Scientist: The target is large ribosomal subunit protein bL12: MADLAKIEEQLSSLTLMQAAELVKMLEEKWGVSAAAPVAVAAAGAAAPAAEAAAEKTEFEIVLMAAGDKKVEVIKVVKDITGLGLIEAKKLVDEAPKPMKSNVKKAEAEEIKGKLEAAGAKVELK

The starting antibody Fv, numbered sequentially along each chain, is: VH: QVQLVQSGAEVKKPGSSVKVSCKASGYTYTYLQISWVRQAPGQGLEYLGYIVFEFGDTNYNEKFKGRVTITADKSTSTAYMELSSLRSEDTAVYYCARRLGYLEEGDGSEVWGQGTMVTVSS VL: DVVMTQSPLSLPVTLGQPASISCRSSQSLVYDDIPTDVNWFQQRPGQSPRRLIYKTSNRDSGVPDRFSGSGSGTDFTLKISRVEAEDVGVYYCMQDSLFSWTFGQGTKLEIK

A model of the two together, with the target as the first chain:
Amino acid sequence: MADLAKIEEQLSSLTLMQAAELVKMLEEKWGVSAAAPVAVAAAGAAAPAAEAAAEKTEFEIVLMAAGDKKVEVIKVVKDITGLGLIEAKKLVDEAPKPMKSNVKKAEAEEIKGKLEAAGAKVELK
Amino acid sequence: QVQLVQSGAEVKKPGSSVKVSCKASGYTYTYLQISWVRQAPGQGLEYLGYIVFEFGDTNYNEKFKGRVTITADKSTSTAYMELSSLRSEDTAVYYCARRLGYLEEGDGSEVWGQGTMVTVSS
Amino acid sequence: DVVMTQSPLSLPVTLGQPASISCRSSQSLVYDDIPTDVNWFQQRPGQSPRRLIYKTSNRDSGVPDRFSGSGSGTDFTLKISRVEAEDVGVYYCMQDSLFSWTFGQGTKLEIK
């Protein structure tokens, strides 16, 4: 398993030219060219970037409606937000509300699944 | 990385008040609930209250209700705890802490401030 | 008014041996079918408290797997499978399910 801290240190010692060359070598070796740093200008990445950017880094989990099992939804919201019971209930009563922002895809899908299993309507934005 | 940084130690006379600050730095949060806890020398932990920055909602331990006021400044991400009518038994280290939930694991751990020693002596 | 009672209050342990700390609440920590939480905190000498366990049995990030929590209703337990020198300190249980936090008295763990 690679030591990321050690790898970062080694990469930080590179000149700008060496870093650019390394990126090109890795792109070629891995067979990737899409949103990779090398082809950005030529690929016209600007036009359709909104949807790709929304999906790539982080998600916002938005509770749209609590559904019929409000108590079950409150339990999950309490776990998601770290709020106490009263504050979590207030948040659910005031839906639609963001539950958590800046969440990685795998975690966002897990949380969405838990909220939907409790009967809630959820969107990932 | 993410921290709660408290104001420095204070020495106070009985009957006065103290206001301790707690700044959340390096935080990205959707909802921030800050709790206050104290620990007298050689004693256990004692809850004072909390505030939710986004709502302004507070809760106080009944033992301290009437003497404790917790406020927040959202623009500086800073919570304040003020304790009035100080007595010698209020001598303690005062901590702020982030209220944590099971699914609020973005940074991986709960956070406590470094503590603020408040000494009440004549 | 929930009271959390810890046992023992003092726990001398030989290195490498297990340790067990009990915490009992004065009332059930289940409210309207909402699961309640008992958290466990460690306070090493001269340091701020650190959460070890949340929601009764979940280890916090970076907490060694020799720490485990269990319990339900009114009875909760923290176990350390093999005590190490760095485990010296005071351990607190806390409930946070009934609108406010309530701490146990603390259990001082020492190496014999």

Colleague: Every structure and effect here comes from a computed prediction of the interface, not from measurement.

Scientist: With H: and L: marking the antibody's heavy and light chains, and target residues unprefixed, what do H:D57T and L:S100P do?

Colleague: They are predicted to diminish binding. H:Asp57 forms a salt bridge with Lys90, despite lying near the like-charged Glu87. Neutral threonine cannot keep that bridge, and in a different pose it meets Thr81 and the Ile80 backbone. L:100 has no stable contact either way, but proline could alter its loop, so the blame is unsettled. The start remains the parent sequence.

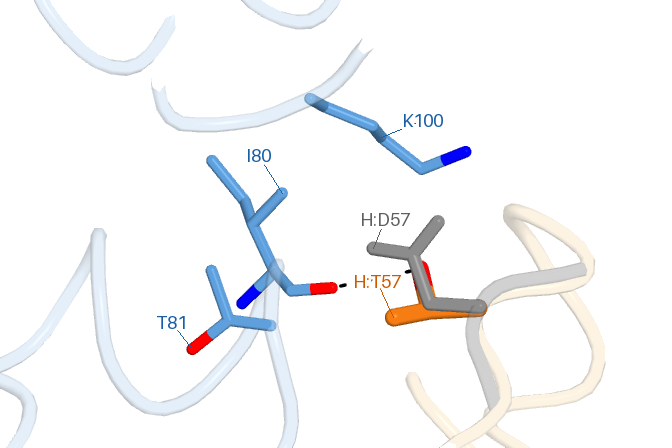
H:D57T near Ile80, Thr81 and Lys100, with the old binder overlaid on the new pose, the old side chain gray, the new orange and target residues blue. These views use one predicted model apiece and draw its polar contacts as dashes; the discussion ignores those that don't recur across predictions.

Scientist: What about H:Q33K with H:V52Y?

Colleague: Computed binding goes down sharply. In the parent sequence, H:Gln33 hydrogen-bonds to the Gly84 backbone, and both residues rest against Leu83. The variant has no reliable pose, so I can only infer that this patch accommodates added charge or bulk poorly.

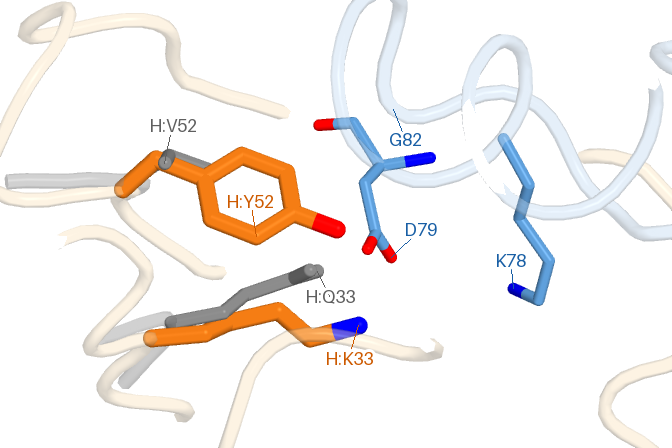
H:Q33K and H:V52Y with Lys78, Asp79 and Gly82, the old binder overlaid on the new pose.

Scientist: And H:F55W with H:D57Y, both in CDR-H2?

Colleague: This pair is also predicted to diminish binding greatly. H:Phe55 lies against Lys90 and Leu91, beside the H:Asp57 salt bridge. Two larger rings remove the charge and may crowd that spot, though the new placement is too uncertain to read.

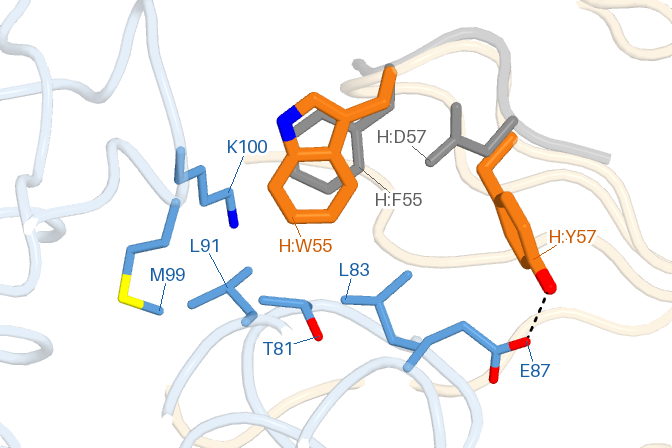
H:F55W and H:D57Y with Leu83, Glu87 and Leu91, the old binder overlaid on the new pose.

Scientist: What happens with H:Y102R and H:E104R in CDR-H3?

Colleague: Computed binding goes up, and this variant becomes the parent sequence. H:Tyr102 simply leans on Asp79, whereas arginine adds a salt bridge and a backbone hydrogen bond there. H:Glu104 hardly reaches the target, but H:Arg104 pairs with Glu110. Long, positive side chains appear to suit these acidic helix residues, although neither replacement can take the credit alone.

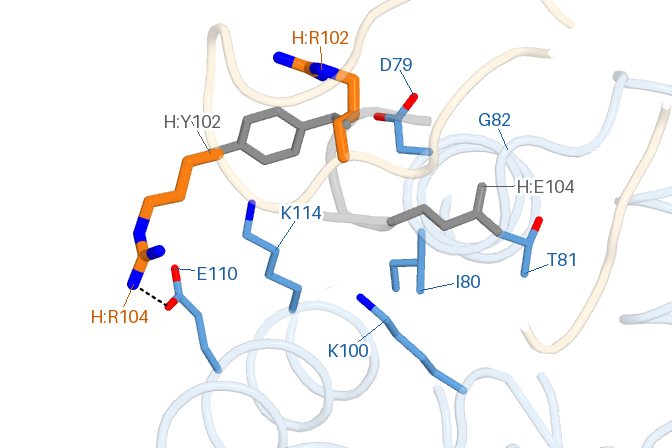
H:Y102R and H:E104R with Asp79, Lys100 and Glu110.

Scientist: From there, how do H:L103I and H:R104L fare?

Colleague: Predicted binding is about unchanged, so the parent sequence stays. Isoleucine keeps the contacts of H:Leu103 with Glu107, Glu110 and Ile111. H:Leu104 gives up the Glu110 bridge but settles against Lys100, Val103, Glu107 and Ile111, while H:Glu105 pairs with Lys100. These gains may offset the loss.

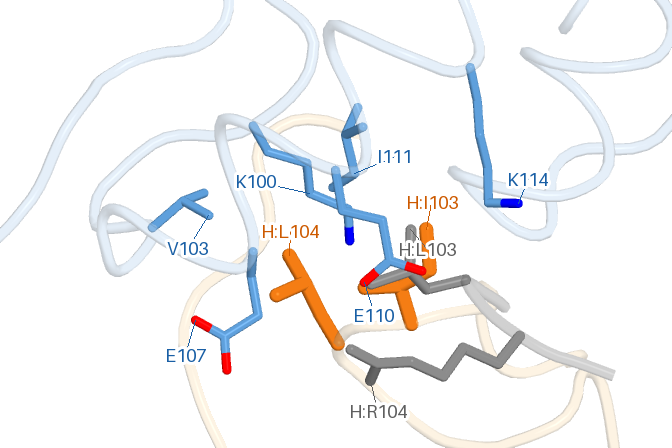
H:L103I and H:R104L with Lys100, Glu107, Glu110 and Ile111.

Scientist: What follows from H:Y31Q and L:D37Y?

Colleague: Computed binding goes far down. H:Tyr31 nestles among Thr81, Leu83, Leu91, Pro98 and Met99 and hydrogen-bonds to the Pro98 backbone. Glutamine probably cannot fill that largely hydrophobic site as a ring does. However, L:D37Y also removes the charge that pairs with Lys78, and no dependable pose emerges to help separate the effects.

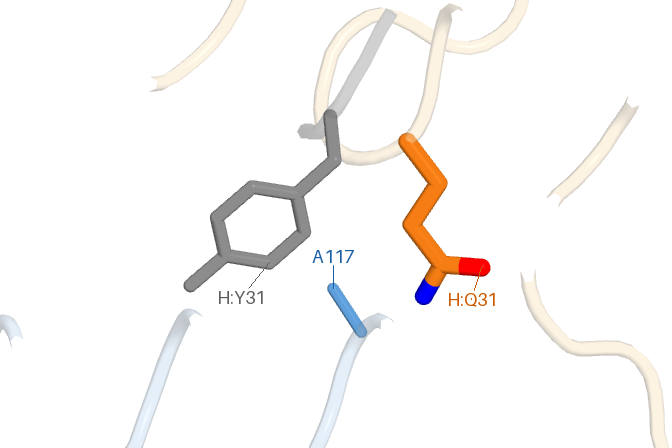
H:Y31Q with Ala117, the old binder overlaid on the new pose.

Scientist: How about H:R99E with H:L103V?

Colleague: They are predicted to boost binding, and both carry forward. H:Arg99 sits near Lys78, another positive charge. Glutamate makes little contact, so any benefit from it probably comes from relieving repulsion. The smaller H:Val103 retains the contacts with Glu107, Glu110 and Ile111, and its backbone still bonds to Lys114. Elsewhere, L:Ile34 gains contact with Val71, while L:Asp37 loses its bridge to Lys78, which therefore seems dispensable.

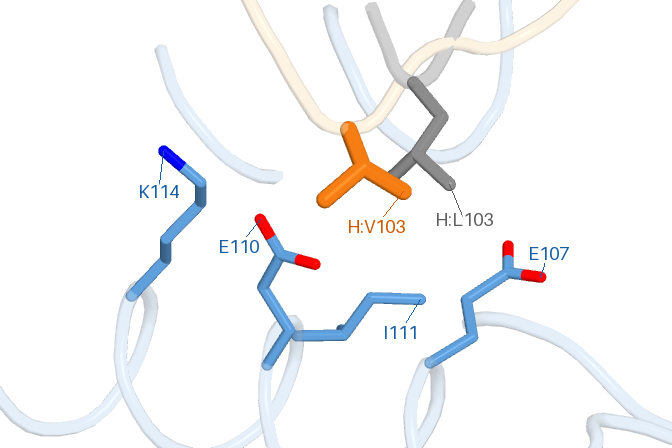
H:L103V with Glu107, Glu110, Ile111 and Lys114.

Scientist: What do H:F55M and H:R104L give?

Colleague: Computed binding goes down. Methionine preserves the phenylalanine's contact with Leu91 and also reaches Lys90, but H:Leu104 only grazes Glu110, where arginine makes a salt bridge. Unlike in the earlier leucine variant, it finds no substitute packing. That may explain the drop, though the methionine could contribute.

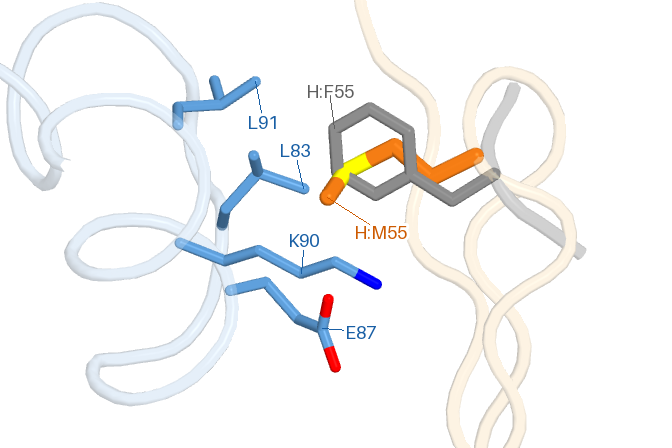
H:F55M with Glu87, Lys90 and Leu91.

Scientist: And H:F55K together with H:D57T?

Colleague: That variant is predicted to diminish binding severely. Lysine trades hydrophobic contact with Leu91 for a bridge to Glu94, while approaching the like-charged Lys97. Threonine loses the Lys90 bridge, and H:Thr30 and H:Tyr31 lose their hydrogen bonds to the target backbone. The new ion pair apparently cannot repay all this.

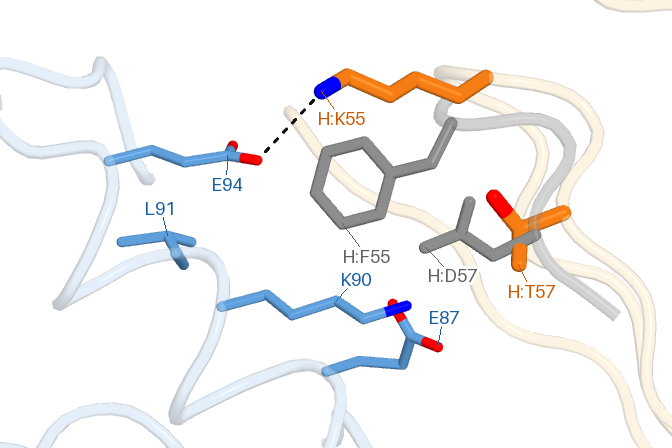
H:F55K and H:D57T with Glu87, Lys90, Leu91 and Glu94.

Scientist: What is the effect of H:R102G and H:R104I?

Colleague: Computed binding goes down. Glycine keeps the backbone bond to Asp79, and isoleucine lies against Ile80, Glu110, Ile111 and Lys114, but both arginine salt bridges vanish. H:Val103 also shifts from its helix patch to Asp79, suggesting that the arginines help position the loop.

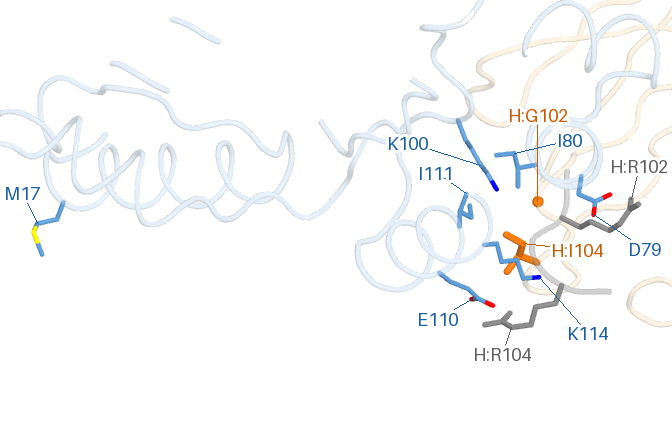
H:R102G and H:R104I with Asp79, Ile80, Glu110 and Ile111.

Scientist: In CDR-L3, what about L:S97M and L:L98M?

Colleague: Predicted binding holds roughly level, and neither is kept. L:Met97 rests on Leu85, which serine only brushes, while L:98 still has no lasting contact. L:Asp37 regains its Lys78 bridge as L:Asp32 loses one with Lys89, so the changes may cancel.

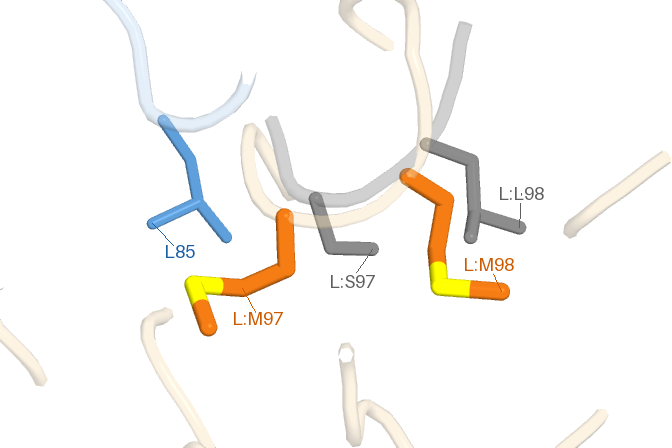
L:S97M and L:L98M with Leu85.

Scientist: How does the variant with H:Y50Q and H:R102F compare?

Colleague: Its computed binding goes down steeply. H:Tyr50 both presses against Glu87 and hydrogen-bonds to it, whereas the shorter glutamine scarcely reaches. H:Phe102 keeps the backbone bond to Asp79 and finds Ile80, Glu107, Glu110 and Ile111, but forfeits the salt bridge. The added packing seems a poor exchange for those polar contacts.

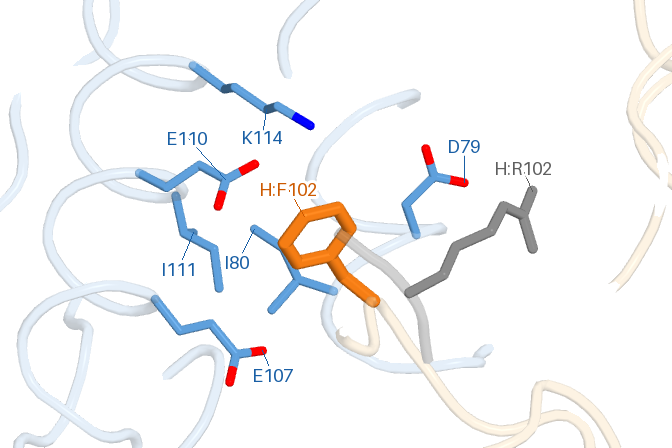
H:R102F with Asp79, Ile80, Glu110 and Ile111.

Scientist: What comes of L:L98Q with L:F99G?

Colleague: They are predicted to boost binding slightly, and both join the parent sequence. Neither residue at L:98 holds a steady contact, and L:99 only skims Ile86, whether phenylalanine or glycine. The contacts do not explain this small gain.

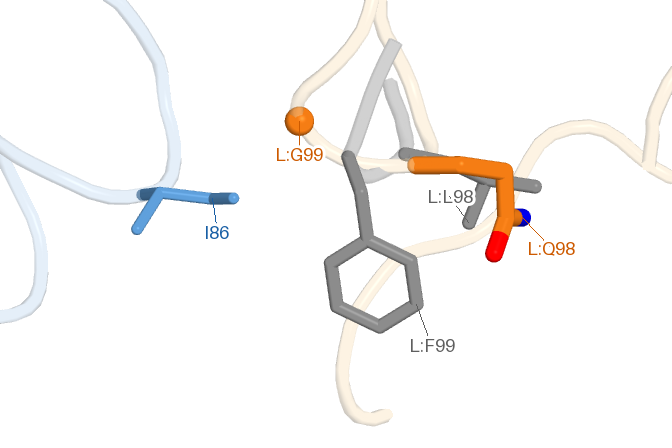
L:L98Q and L:F99G with Ile86.

Scientist: And H:F55T with L:G99D?

Colleague: Computed binding barely moves, so the parent sequence stands. Threonine gives up the ring's contacts with Lys90 and Leu91, and aspartate, like glycine, hardly meets Ile86. L:Gln98 now lies against Leu85 and Ile86, which may compensate. A ring at H:55 thus appears optional in this setting.

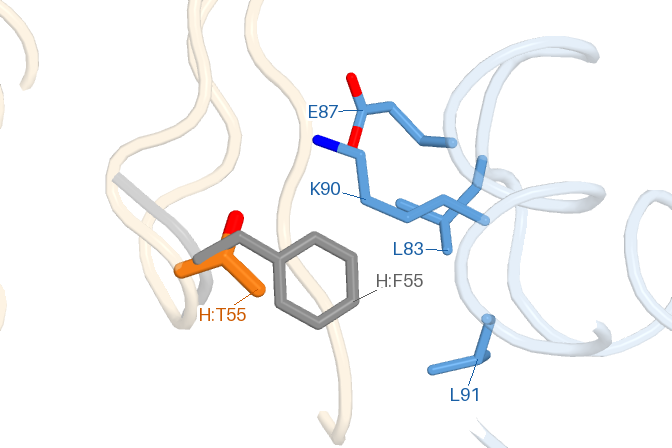
H:F55T with Glu87, Lys90 and Leu91.

Scientist: What do H:T30W and H:Y50M do?

Colleague: They are predicted to diminish binding. Tryptophan spreads over Glu60, Pro98, Lys100 and Ser101 and hydrogen-bonds to Glu60, but lacks the bond from H:Thr30 to the Ser101 backbone. Methionine touches Glu87 without tyrosine's hydrogen bond, and H:Tyr31 loses contact with Thr81 and Pro98. Either missing bond, or the disturbed tyrosine, could be responsible.

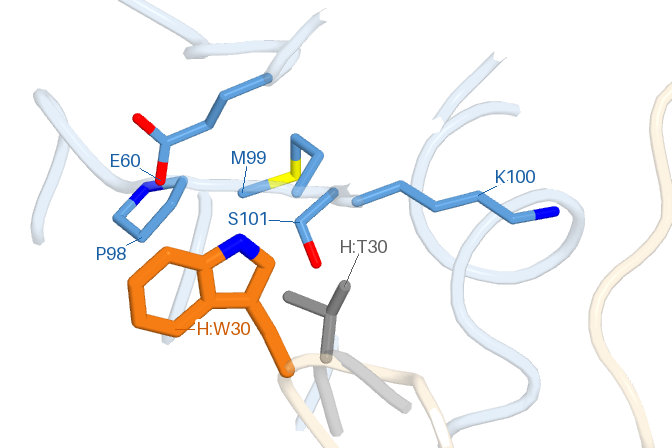
H:T30W with Glu60, Pro98, Lys100 and Ser101.

Scientist: Which variant ranks highest overall?

Colleague: The one carrying H:R99E, H:Y102R, H:L103V, H:E104R, L:L98Q and L:F99G. Its predicted binding is far above the start's, and its interface is modelled with confidence. Its sequence is: VH: QVQLVQSGAEVKKPGSSVKVSCKASGYTYTYLQISWVRQAPGQGLEYLGYIVFEFGDTNYNEKFKGRVTITADKSTSTAYMELSSLRSEDTAVYYCARELGRVREGDGSEVWGQGTMVTVSS VL: DVVMTQSPLSLPVTLGQPASISCRSSQSLVYDDIPTDVNWFQQRPGQSPRRLIYKTSNRDSGVPDRFSGSGSGTDFTLKISRVEAEDVGVYYCMQDSQGSWTFGQGTKLEIK

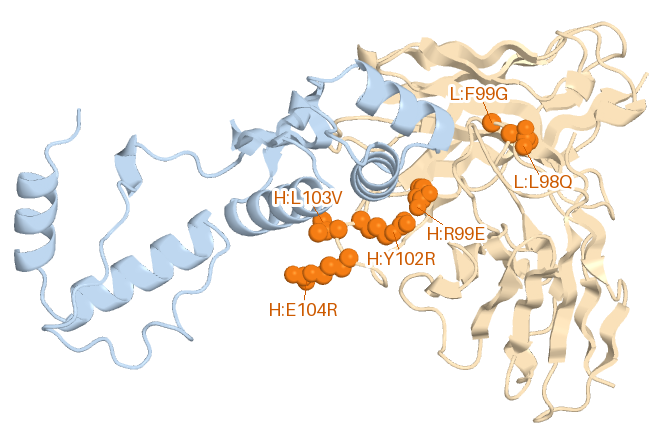
The whole final complex, with the target pale blue, the binder pale orange and side chains that differ from the start as orange spheres.

Scientist: So what does this target want from a binder?

Colleague: The predictions favor a hydrophobic center surrounded by matched polar contacts, though paired replacements leave individual contributions uncertain. At the center, the aromatic H:Tyr31 fills the site around Leu83, Leu91 and Pro98, with the compact H:Val52 also on Leu83. H:Thr30 and H:Gln33 hydrogen-bond to the target backbone, H:Tyr50 bonds to Glu87, and the acidic H:Asp57 pairs with Lys90.

In CDR-H3, they favor arginines at H:102 and H:104 facing Asp79 and Glu110, an aliphatic residue at H:103 against Ile111, and no positive charge at H:99 beside Lys78. Leucine at H:104 seems tolerable when it finds other packing. The light chain covers Leu85 with L:Tyr31 and L:Ile34, and pairs L:Asp32 with Lys89 and L:Lys55 with Asp79, while L:97 to L:99 accept varied side chains.

They argue against stripping the rings from H:31 or H:50, removing the acid at H:57, putting lysine at H:33 or H:55, or crowding H:30, H:52 or H:55 with larger aromatics. Extra contact alone does not reliably boost predicted binding when it costs a well-placed hydrogen bond or salt bridge.